User: I want to learn what makes a binder better against the YprB ribonuclease H-like domain-containing protein. My starting point is a 63-residue minibinder. Here are the two sequences.
Target: MDIETTGFIGRSYPTVVGIAVDFPGDWFVEQLVGADITADAIRHVLEGVTTVYTFNGAGFDLPYLAWKPGVDLRRSLDHRDLMQWCRRAGLRGGLKRIEKSLGIQRSLPDVDGYDAVLLWQKYINEQSKDALDLLLEYNRADVENLYVLRNMLEGNHNWR
Starting binder: VRERRFRVRPANDPSKEKELDEDEFRKFKKEVTDNLDDDDDGIYEVWFEDDDGREVGFNYKVR

The predicted pose of the binder on its target:
């Protein structure tokens, strides 16, 4: 799971909530956007899920969602932070550095969280659908790469 | 055509606030991504002035 926001926790709102949902024989990415980001919508996407994976989400993503839209996933799910798991496996740096170390490809490698704020502003202020599509592609890239990273960590007994 | 300026600080240590130009901010983002791991939570507070002259603040989470 990974989120995009417009500003600071306590003073803004989430813009995208991306979730890679794993089920027998397949997986897919769900993205909740703007006003569609409700506690009920998030709970619906996570129906039947027992564990949520984030990269460094304990300090930001999970507290953010507990504040707005008011869903505390740590109370209902096991949270596993892939950053902490990577540290135990001897993998260092942020997600983009770890991806390079493991040979994981990334779409939009030059887009970051600053660009995500600007893209949402362009979507809202200029009605740019292309800006929204690019923001969604960026969020999807992060979420898909978290799914790949989790699978690699689970598939290696030395990293389990 | 004016180069944008950024105020950047660790969310947990406001005393380390820096003012950066666009090139310095680009280098900052790379540096914190490459070196995330030494008791750093990777969460920064960032401010800049938008094209309308309004101050925008957001959390930059290192990924």
């Amino acid at each position: 799971m990974d989120i995009e926001t417009t500003g600071f926790i306590g003073r803004s709102y989430p813009t995208v909530v991306g979730i890679a949902v794993d089920f027998p024989g397949d997986w897919f990415v769900e993205q909740l956007v703007g006003a569609d980001i409700t506690a009920d919508a998030i709970r619906h996407v996570l129906e039947g899920v027992t564990t949520v994976y984030t990269f460094n989400g304990a300090g930001f993503d999970l507290p953010y969602l507990a504040w707005k839209p008011g869903v505390d996933l740590r109370r209902s799910l096991d949270h596993r932070d892939l950053m902490q798991w990577c540290r135990r496996a001897g993998l260092r740096g942020g997600l983009k550095r770890i991806e390079k170390s493991l040979g994981i490809q990334r779409s939009l490698p030059d887009v970051d969280g600053y660009d995500a704020v600007l893209l949402w502003q362009k979507y809202i202020n200029e009605q740019s659908k292309d800006a929204l599509d690019l923001l969604l592609e960026y969020n999807r890239a992060d979420v898909e790469n978290l799914y790949v990273l989790r699978n690699m960590l689970e598939g290696n007994h030395n990293w389990r | 055509v004016r180069e944008r300026r950024f105020r950047v600080r660790p969310a947990n240590d406001p005393s380390k606030e820096k003012e950066l130009d666009e090139d310095e901010f680009r280098k900052f983002k790379k540096e914190v991504t490459d070196n995330l791991d030494d008791d750093d939570d990777g969460i920064y507070e960032v401010w800049f002035e938008d094209d309308d002259g309004r101050e925008v603040g957001f959390n930059y989470k290192v990924r």
Where does the binder sit?

Model: In the model, binder residues F6, F25, F48 and F58 gather around the target's Y114, with V117 and L118 close by. Binder K29 pairs with the target's D112, while K61 and R63 reach acidic residues including D2. Binder L36 and T33 lie along the target's G93 and G94, and W47 and N59 meet its F8. Everything here, structures and binding effects alike, is computed; none of it has been measured in a laboratory.

User: Take G57->K and F58->K together, on strand 4. If both were made, would binding to the target suffer?

Model: Yes, it is predicted to suffer badly, so the starting design stays the best design so far. F58 packs against the target's G7, Y114 and V117, whereas G57 makes only slight contact. With both lysines in place, the model finds no placement it can trust, so there are no new contacts to read. A likely reason is that a charged lysine suits the greasy, aromatic surroundings of F58 poorly, though the pair doesn't separate the two mutations.

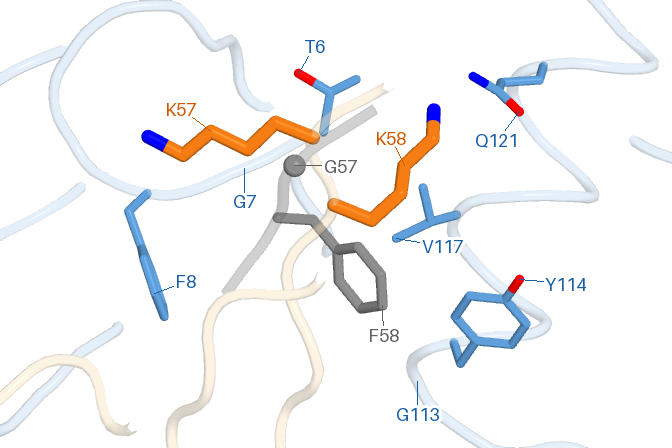
Close-up of G57->K and F58->K, with the old side chains in gray, the new ones in orange and target residues including G7, Y114 and V117 in blue. Throughout, dashed lines are the polar contacts of just the one model drawn; a bond that most other predictions lack is treated as absent in the text.

User: Next, L36->Y in a loop and F48->M on strand 3. Is binding enhanced by this double variant?

Model: No, it is predicted to be diminished, and neither mutation is kept. Y36 still packs on the target's M83, G93 and G94, and adds F55 and a hydrogen bond to N56, but L36's backbone hydrogen bond to R87 is gone. M48 keeps the target's Y114 and loses L118. Perhaps the flexible, non-aromatic methionine is a weaker partner for that patch, but the two changes came together.

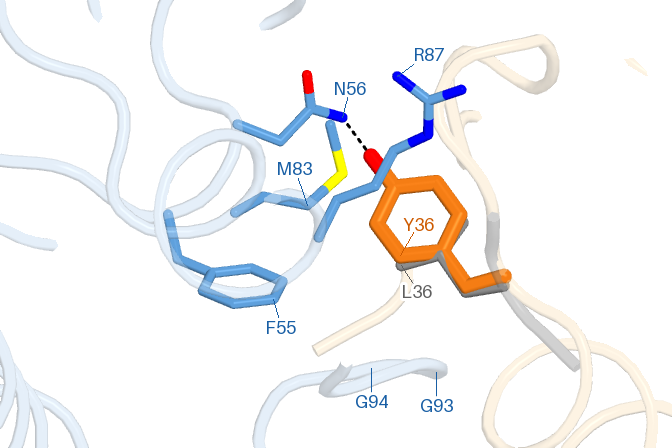
Close-up of L36->Y beside the target's F55, N56, M83, R87, G93 and G94.

User: Could you check whether F58->Y with R63->F gives the target a stronger partner than the best design so far?

Model: No, a much weaker one is predicted, and the starting design remains in front. R63, in the loop after strand 4, forms salt bridges with the target's D2, E4 and D142; F58 sits by Y114 and V117. The variant has no reliable modelled placement. Phenylalanine at 63 has no polar group to offer those acids, which may contribute, but the share due to F58->Y is unknown.

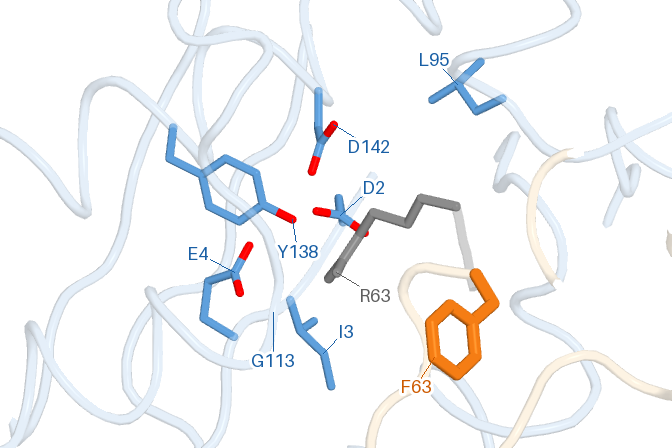
Close-up of R63->F laid onto the earlier design's pose, near the target's D2, E4, L95, Y138 and D142.

User: Does N59->P, on strand 4, make the association less stable?

Model: No, the association is predicted to become more stable, so P59 is carried forward. N59 packs on the target's F8 and F60 and its side chain hydrogen-bonds to the backbone of I9. P59 gives up that hydrogen bond but packs on G7 as well as F8 and F60. The likely gain is a compact, nonpolar side chain against a largely nonpolar patch. Nearby, binder K61 and R63 also exchange some of their backbone partners.

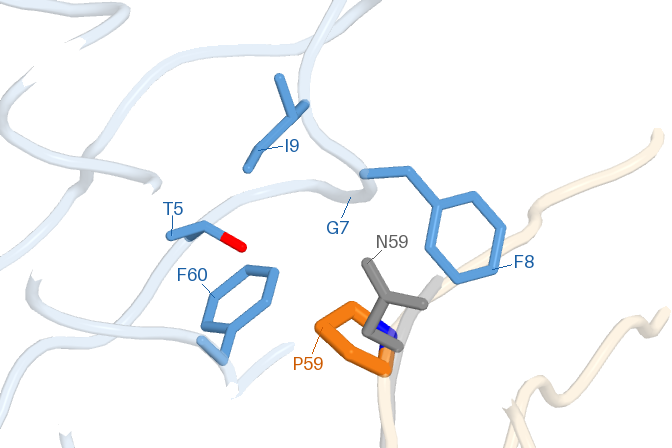
Close-up of N59->P against the target's G7, F8, I9 and F60.

User: If E45->D were made on strand 3, would binding suffer?

Model: No, it is predicted to hold about steady. The mutation isn't adopted at this point. Both E45 and D45 pack on the target's F8, and the negative charge is kept, which probably explains the small effect. Binder I43 loses its contact with the target's F60, without a visible penalty overall.

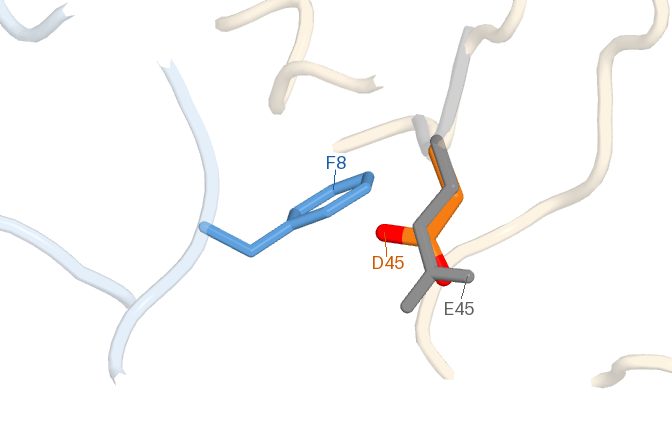
Close-up of E45->D next to the target's F8.

User: Is binding enhanced by R63->K, which keeps the positive charge?

Model: No, it is predicted to be greatly diminished, and R63 stays. In the best design so far, R63 has a salt bridge with the target's D2, a hydrogen bond to the backbone of F55 and packing on L95. K63 loses the last two, yet pairs with D2, E4 and D142 and hydrogen-bonds to Y138. On paper that is a good exchange for the acidic patch, so the contacts don't explain so large a drop.

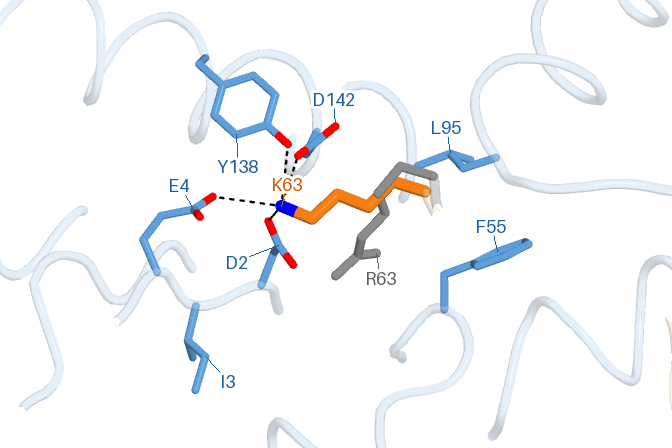
Close-up of R63->K among the target's D2, E4, F55, L95, Y138 and D142.

User: What about Y60->W on strand 4 with R63->Q? Would this candidate be a stronger partner than the best design so far?

Model: No, a weaker one is predicted, and both mutations are dropped. Y60 packs on the target's D112, while W60 packs on G113 instead. Q63 keeps a hydrogen bond to D2 but loses the salt bridge, the F55 backbone contact and the packing on L95. Binder K61 also stops packing on F60. Because the two came together, this result can't say which one hurts.

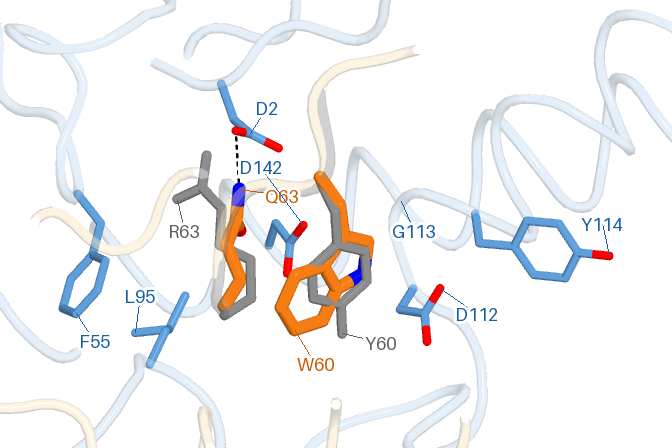
Close-up of Y60->W and R63->Q, with the target's D2, F55, L95, D112 and G113 among the residues drawn.

User: Now D37->S in the loop after helix 1, together with E45->D. Does the pair make the association less stable?

Model: No, it is predicted to become more stable, and both mutations are carried forward. Position 37 hydrogen-bonds to the target's R87 through its own backbone, before and after, and D45 still packs on F8. Since E45->D alone was about neutral, the gain probably depends on D37->S, alone or in combination. The contacts don't show why: several small ones are lost, including L36's backbone hydrogen bond with G93.

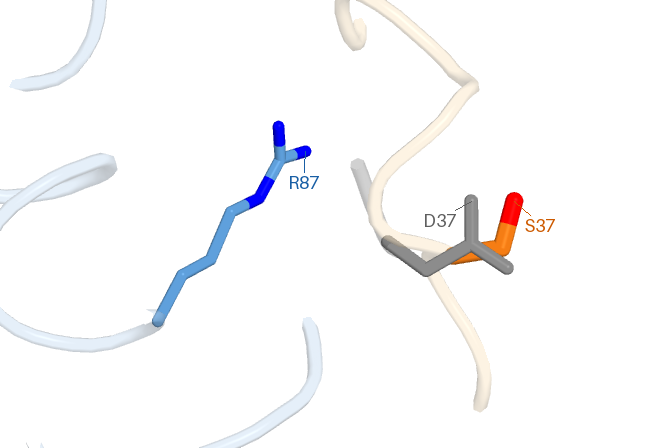
Close-up of D37->S near the target's R87.

User: If V1->Q and R63->Q were made together, would binding suffer?

Model: No, binding is predicted to improve, so Q1 and Q63 join the best design so far. Position 1 has no steady target contact in either form. R63 gives up salt bridges with the target's D2 and D142, its F55 backbone contact and its packing on L95. Q63 hydrogen-bonds to D2, and its backbone pairs with that of K96. Binder K61 takes up the F55 backbone contact. Glutamine, polar but uncharged, can evidently be accommodated here in the model, though V1->Q isn't separated from it.

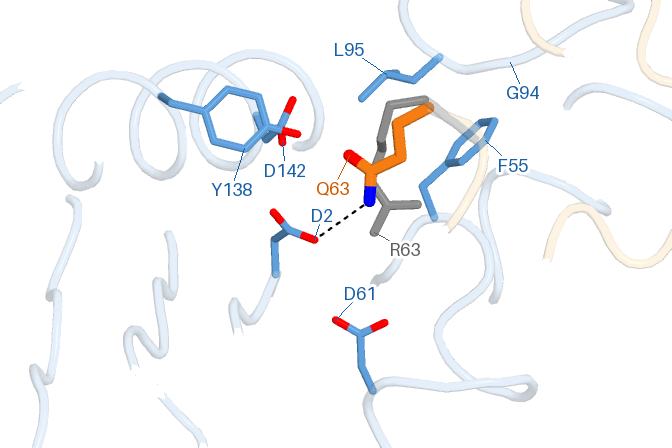
Close-up of R63->Q, with the target's D2, F55, L95, Y138 and D142 among the residues drawn.

User: Is binding enhanced by N12->D, in a loop?

Model: No, it is predicted to be essentially unaltered, and N12 is kept. Neither N12 nor D12 has a steady contact with the target. That distance probably explains why an added negative charge matters so little.

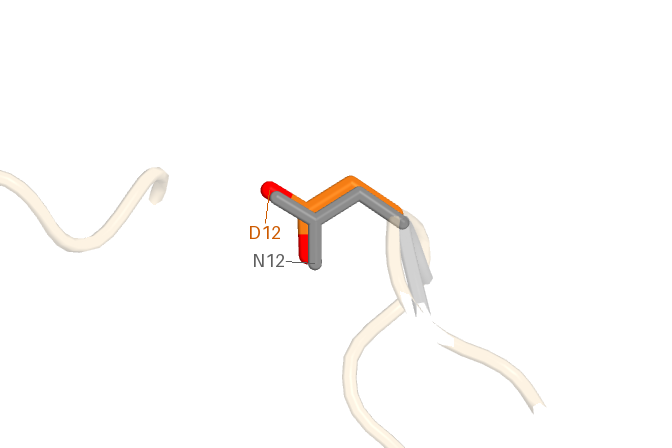
Close-up of N12->D, where no target residue is close enough to be drawn.

User: Would Y60->L give the target a stronger partner?

Model: No, a weaker one is predicted, so Y60 stays. Y60 packs on the target's D112; L60 has no steady contact, and the whole binder settles differently. The backbone hydrogen bonds from T33 to G94 and from S37 and D38 to R87 disappear, while D34 gains a salt bridge with K100. This mutation was made alone, so the loss belongs to it, probably because leucine lacks tyrosine's larger aromatic side chain.

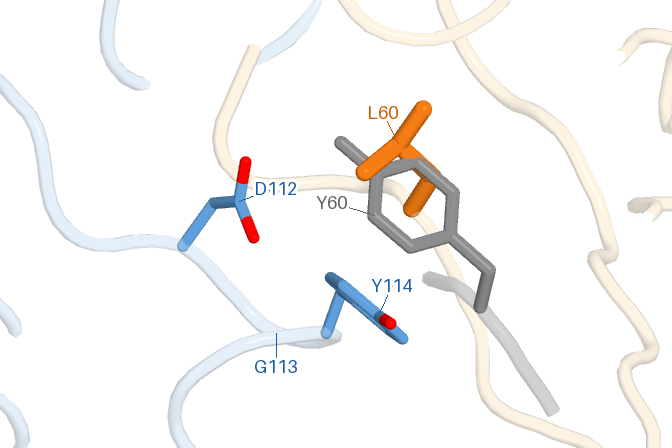
Close-up of Y60->L beside the target's D112, G113 and Y114.

User: Does D34->A on helix 1 with K61->R on strand 4 make the association less stable?

Model: Yes, much less stable by prediction, and neither is adopted. R61 retains K61's salt bridges with the target's D2 and D61 and its hydrogen bond to the backbone of F55. D34 only brushes G93 and R97, and A34 makes no steady contact. Yet the binder shifts, losing K29's packing on D112 and T33's backbone bond with G94. The local contacts don't reveal which mutation is responsible.

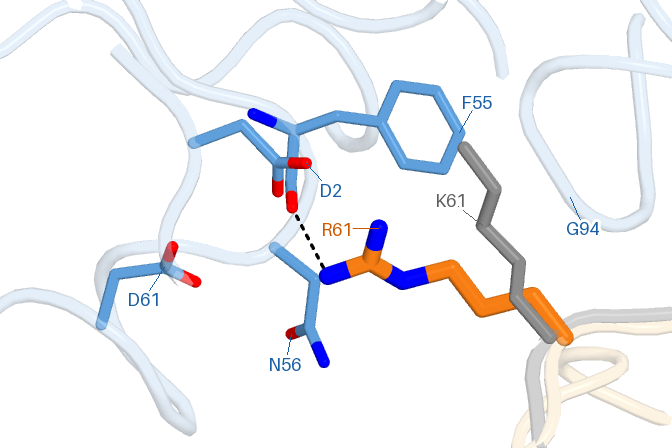
Close-up of K61->R, the old binder laid onto the new pose, near the target's D2, F55, N56, D61 and G94.

User: If F6->Y on strand 1 and F48->M were made, would binding suffer?

Model: Yes, it is predicted to suffer badly, and both phenylalanines stay. Y6 still packs on the target's Y114 and even adds a hydrogen bond to it. M48 keeps Y114 but loses L118, as it did alongside L36->Y. Losing an aromatic side chain at 48 may therefore be the common weakness, but F48->M has never been tested alone.

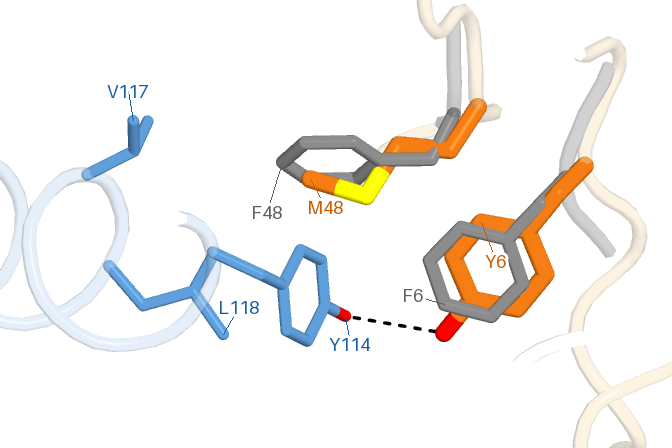
Close-up of F6->Y and F48->M around the target's Y114, V117 and L118.

User: Is binding enhanced by G57->D with P59->W?

Model: No, it is predicted to be greatly diminished, and G57 and P59 are retained. D57 gains packing on the target's F8 and a salt bridge with R11. W59 touches F8, I9 and F60 but loses G7. So extra contacts don't rescue this candidate; the much bulkier tryptophan may fit poorly where proline sits, though G57->D could share the blame.

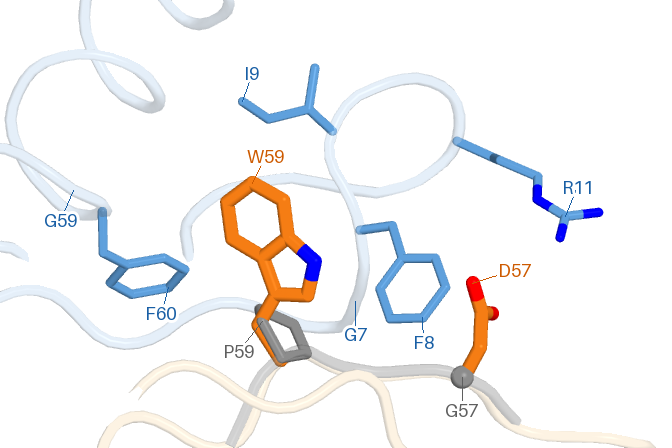
Close-up of G57->D and P59->W near the target's G7, F8, I9, R11 and F60.

User: Could D34->E give the target a stronger partner than the best design so far?

Model: No, an equivalent one is predicted, and D34 stays. D34 lies lightly against the target's G93 and R97; with E34, the backbone at this position hydrogen-bonds to R97. Keeping the negative charge near R97 and K100 probably helps explain the steady result.

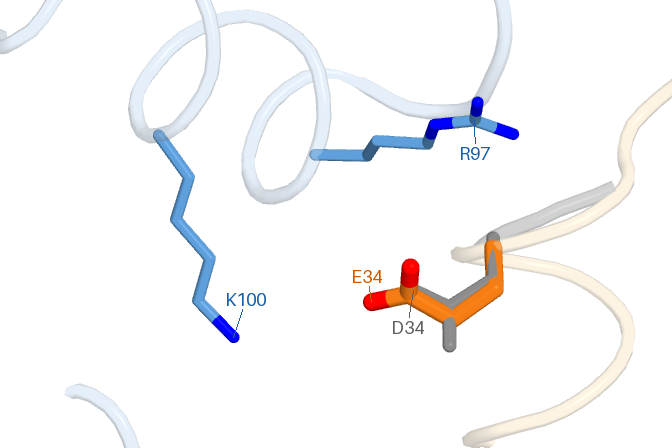
Close-up of D34->E near the target's R97 and K100.

User: Does F25->V on helix 1, with P59->L, make the association less stable?

Model: Yes, much less stable by prediction, so neither is kept. F25 packs on the target's Y114, and P59 on G7, F8 and F60. The variant has no dependable modelled pose, so its new contacts can't be judged. Valine offers Y114 no aromatic ring, a plausible part of the problem, but P59->L is mixed in.

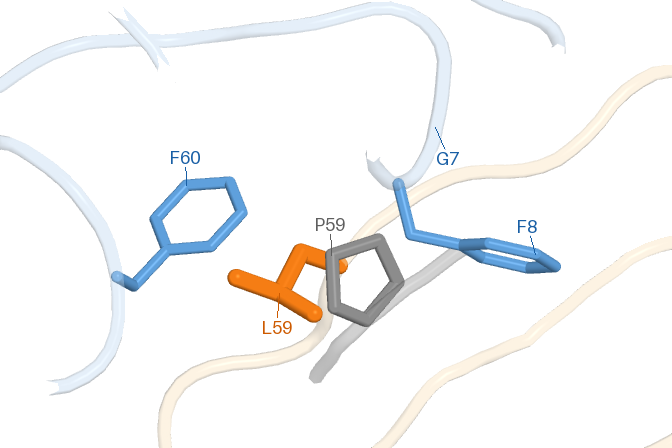
Close-up of P59->L by the target's G7, F8 and F60.

User: If P59->I were made with V62->L, in the loop after strand 4, would binding suffer?

Model: Yes, severely, according to the prediction; P59 and V62 remain. I59 keeps the target's F8 and F60 but loses G7. V62 and L62 both make only slight contact. The binder also shifts, giving up K29's packing on D112 and the backbone bonds from T33 to G94 and S37 to R87. Isoleucine's different bulk may fit less well than proline, but the pair leaves that open.

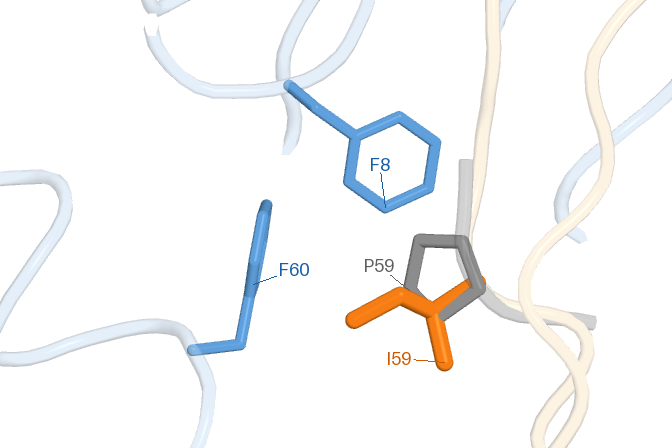
Close-up of P59->I, the old binder laid onto the new pose, by the target's F8 and F60.

User: Is binding enhanced by V46->Y on strand 3 with P59->V?

Model: No, a large reduction is predicted, and both mutations are rejected. Y46 newly packs on the target's Y114, but F58 loses that residue and F48 loses L118. V59 keeps F8 and F60 without G7. The added tyrosine may disturb the existing aromatic cluster; P59->V may also contribute.

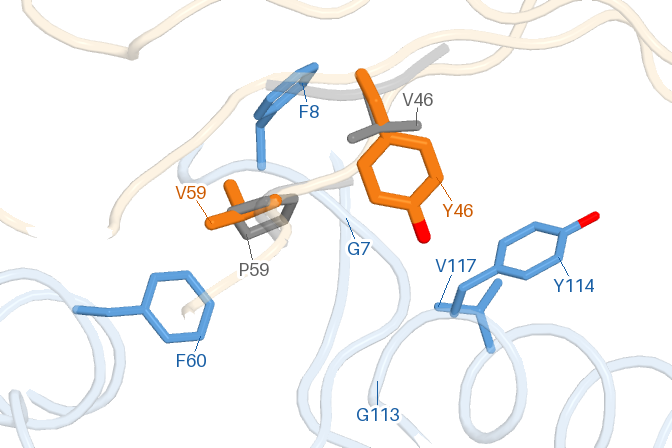
Close-up of V46->Y and P59->V, with the target's G7, F8, F60, Y114 and V117 among the residues drawn.

User: And P59->L with Q63->H: would that be a stronger partner?

Model: No, a far weaker one is predicted, so the best design so far is unchanged. L59 keeps the target's F8 and F60 but loses G7. H63 turns to R106, packing and hydrogen-bonding there, and gives up Q63's contacts with D2 and K96. Losing that polar link to D2 may matter, but the two mutations can't be separated.

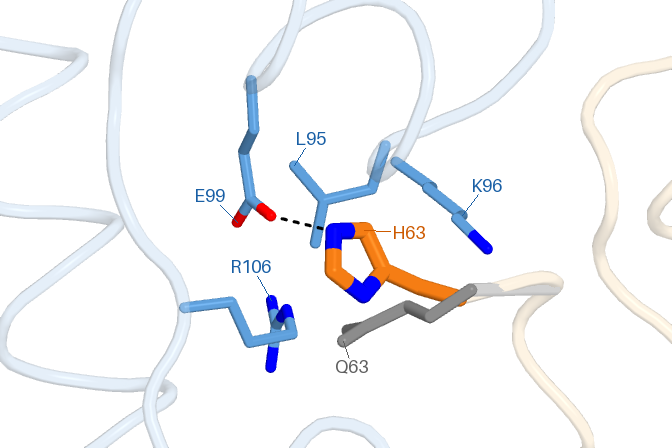
Close-up of Q63->H, the old binder laid onto the new pose, near the target's L95, K96, E99 and R106.

User: Which design comes out on top, then, and what should I take from it?

Model: The overall best carries V1->Q, D37->S, E45->D, N59->P and R63->Q, and its predicted binding is far better than the starting design's.
Final binder: QRERRFRVRPANDPSKEKELDEDEFRKFKKEVTDNLSDDDDGIYDVWFEDDDGREVGFPYKVQ

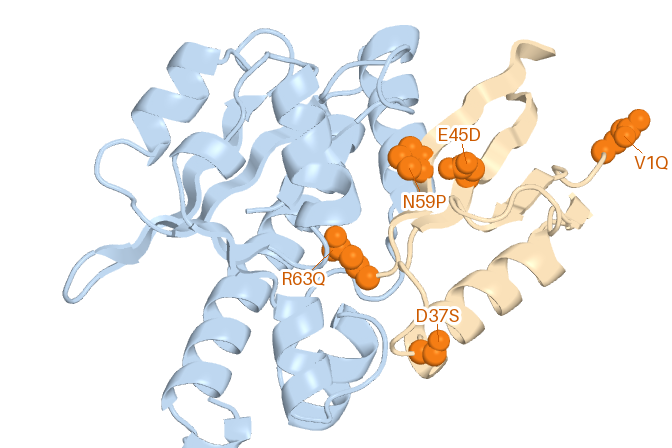
The whole final complex, with the target in pale blue, the binder in pale orange and the side chains that differ from the start as orange spheres.

User: What does this target want from a binder?

Model: The predictions favor an aromatic cluster around the target's Y114, V117 and L118, built from binder F6, F25, F48 and F58. Every candidate that altered one of these did worse, though always with a second mutation. Avoid lysine at 58, and be wary of methionine at 48.

At 59, favor proline against the target's G7, F8 and F60. Its gain over asparagine was seen alone; the losses with tryptophan, leucine, isoleucine and valine all came in pairs. Keep tyrosine at 60, beside D112: leucine alone weakened predicted binding, and tryptophan did so in a pair.

Charge matters, but matching it isn't enough. K29 faces the target's D112, and K61 faces D2 and D61, so both look worth keeping, though K29 was never varied and K61 only in a pair. At 63, glutamine is favored for its polar contact with D2, while lysine fared far worse despite its salt bridges. In the loop after helix 1, D38 pairs with the target's R87 and R92, and serine suits 37 in the winning combination. At 34, aspartate and glutamate are equivalent; alanine is doubtful. Position 12 matters little, as does the choice between aspartate and glutamate at 45.

Above all, don't just count contacts: several candidates gained some and were still predicted to bind worse.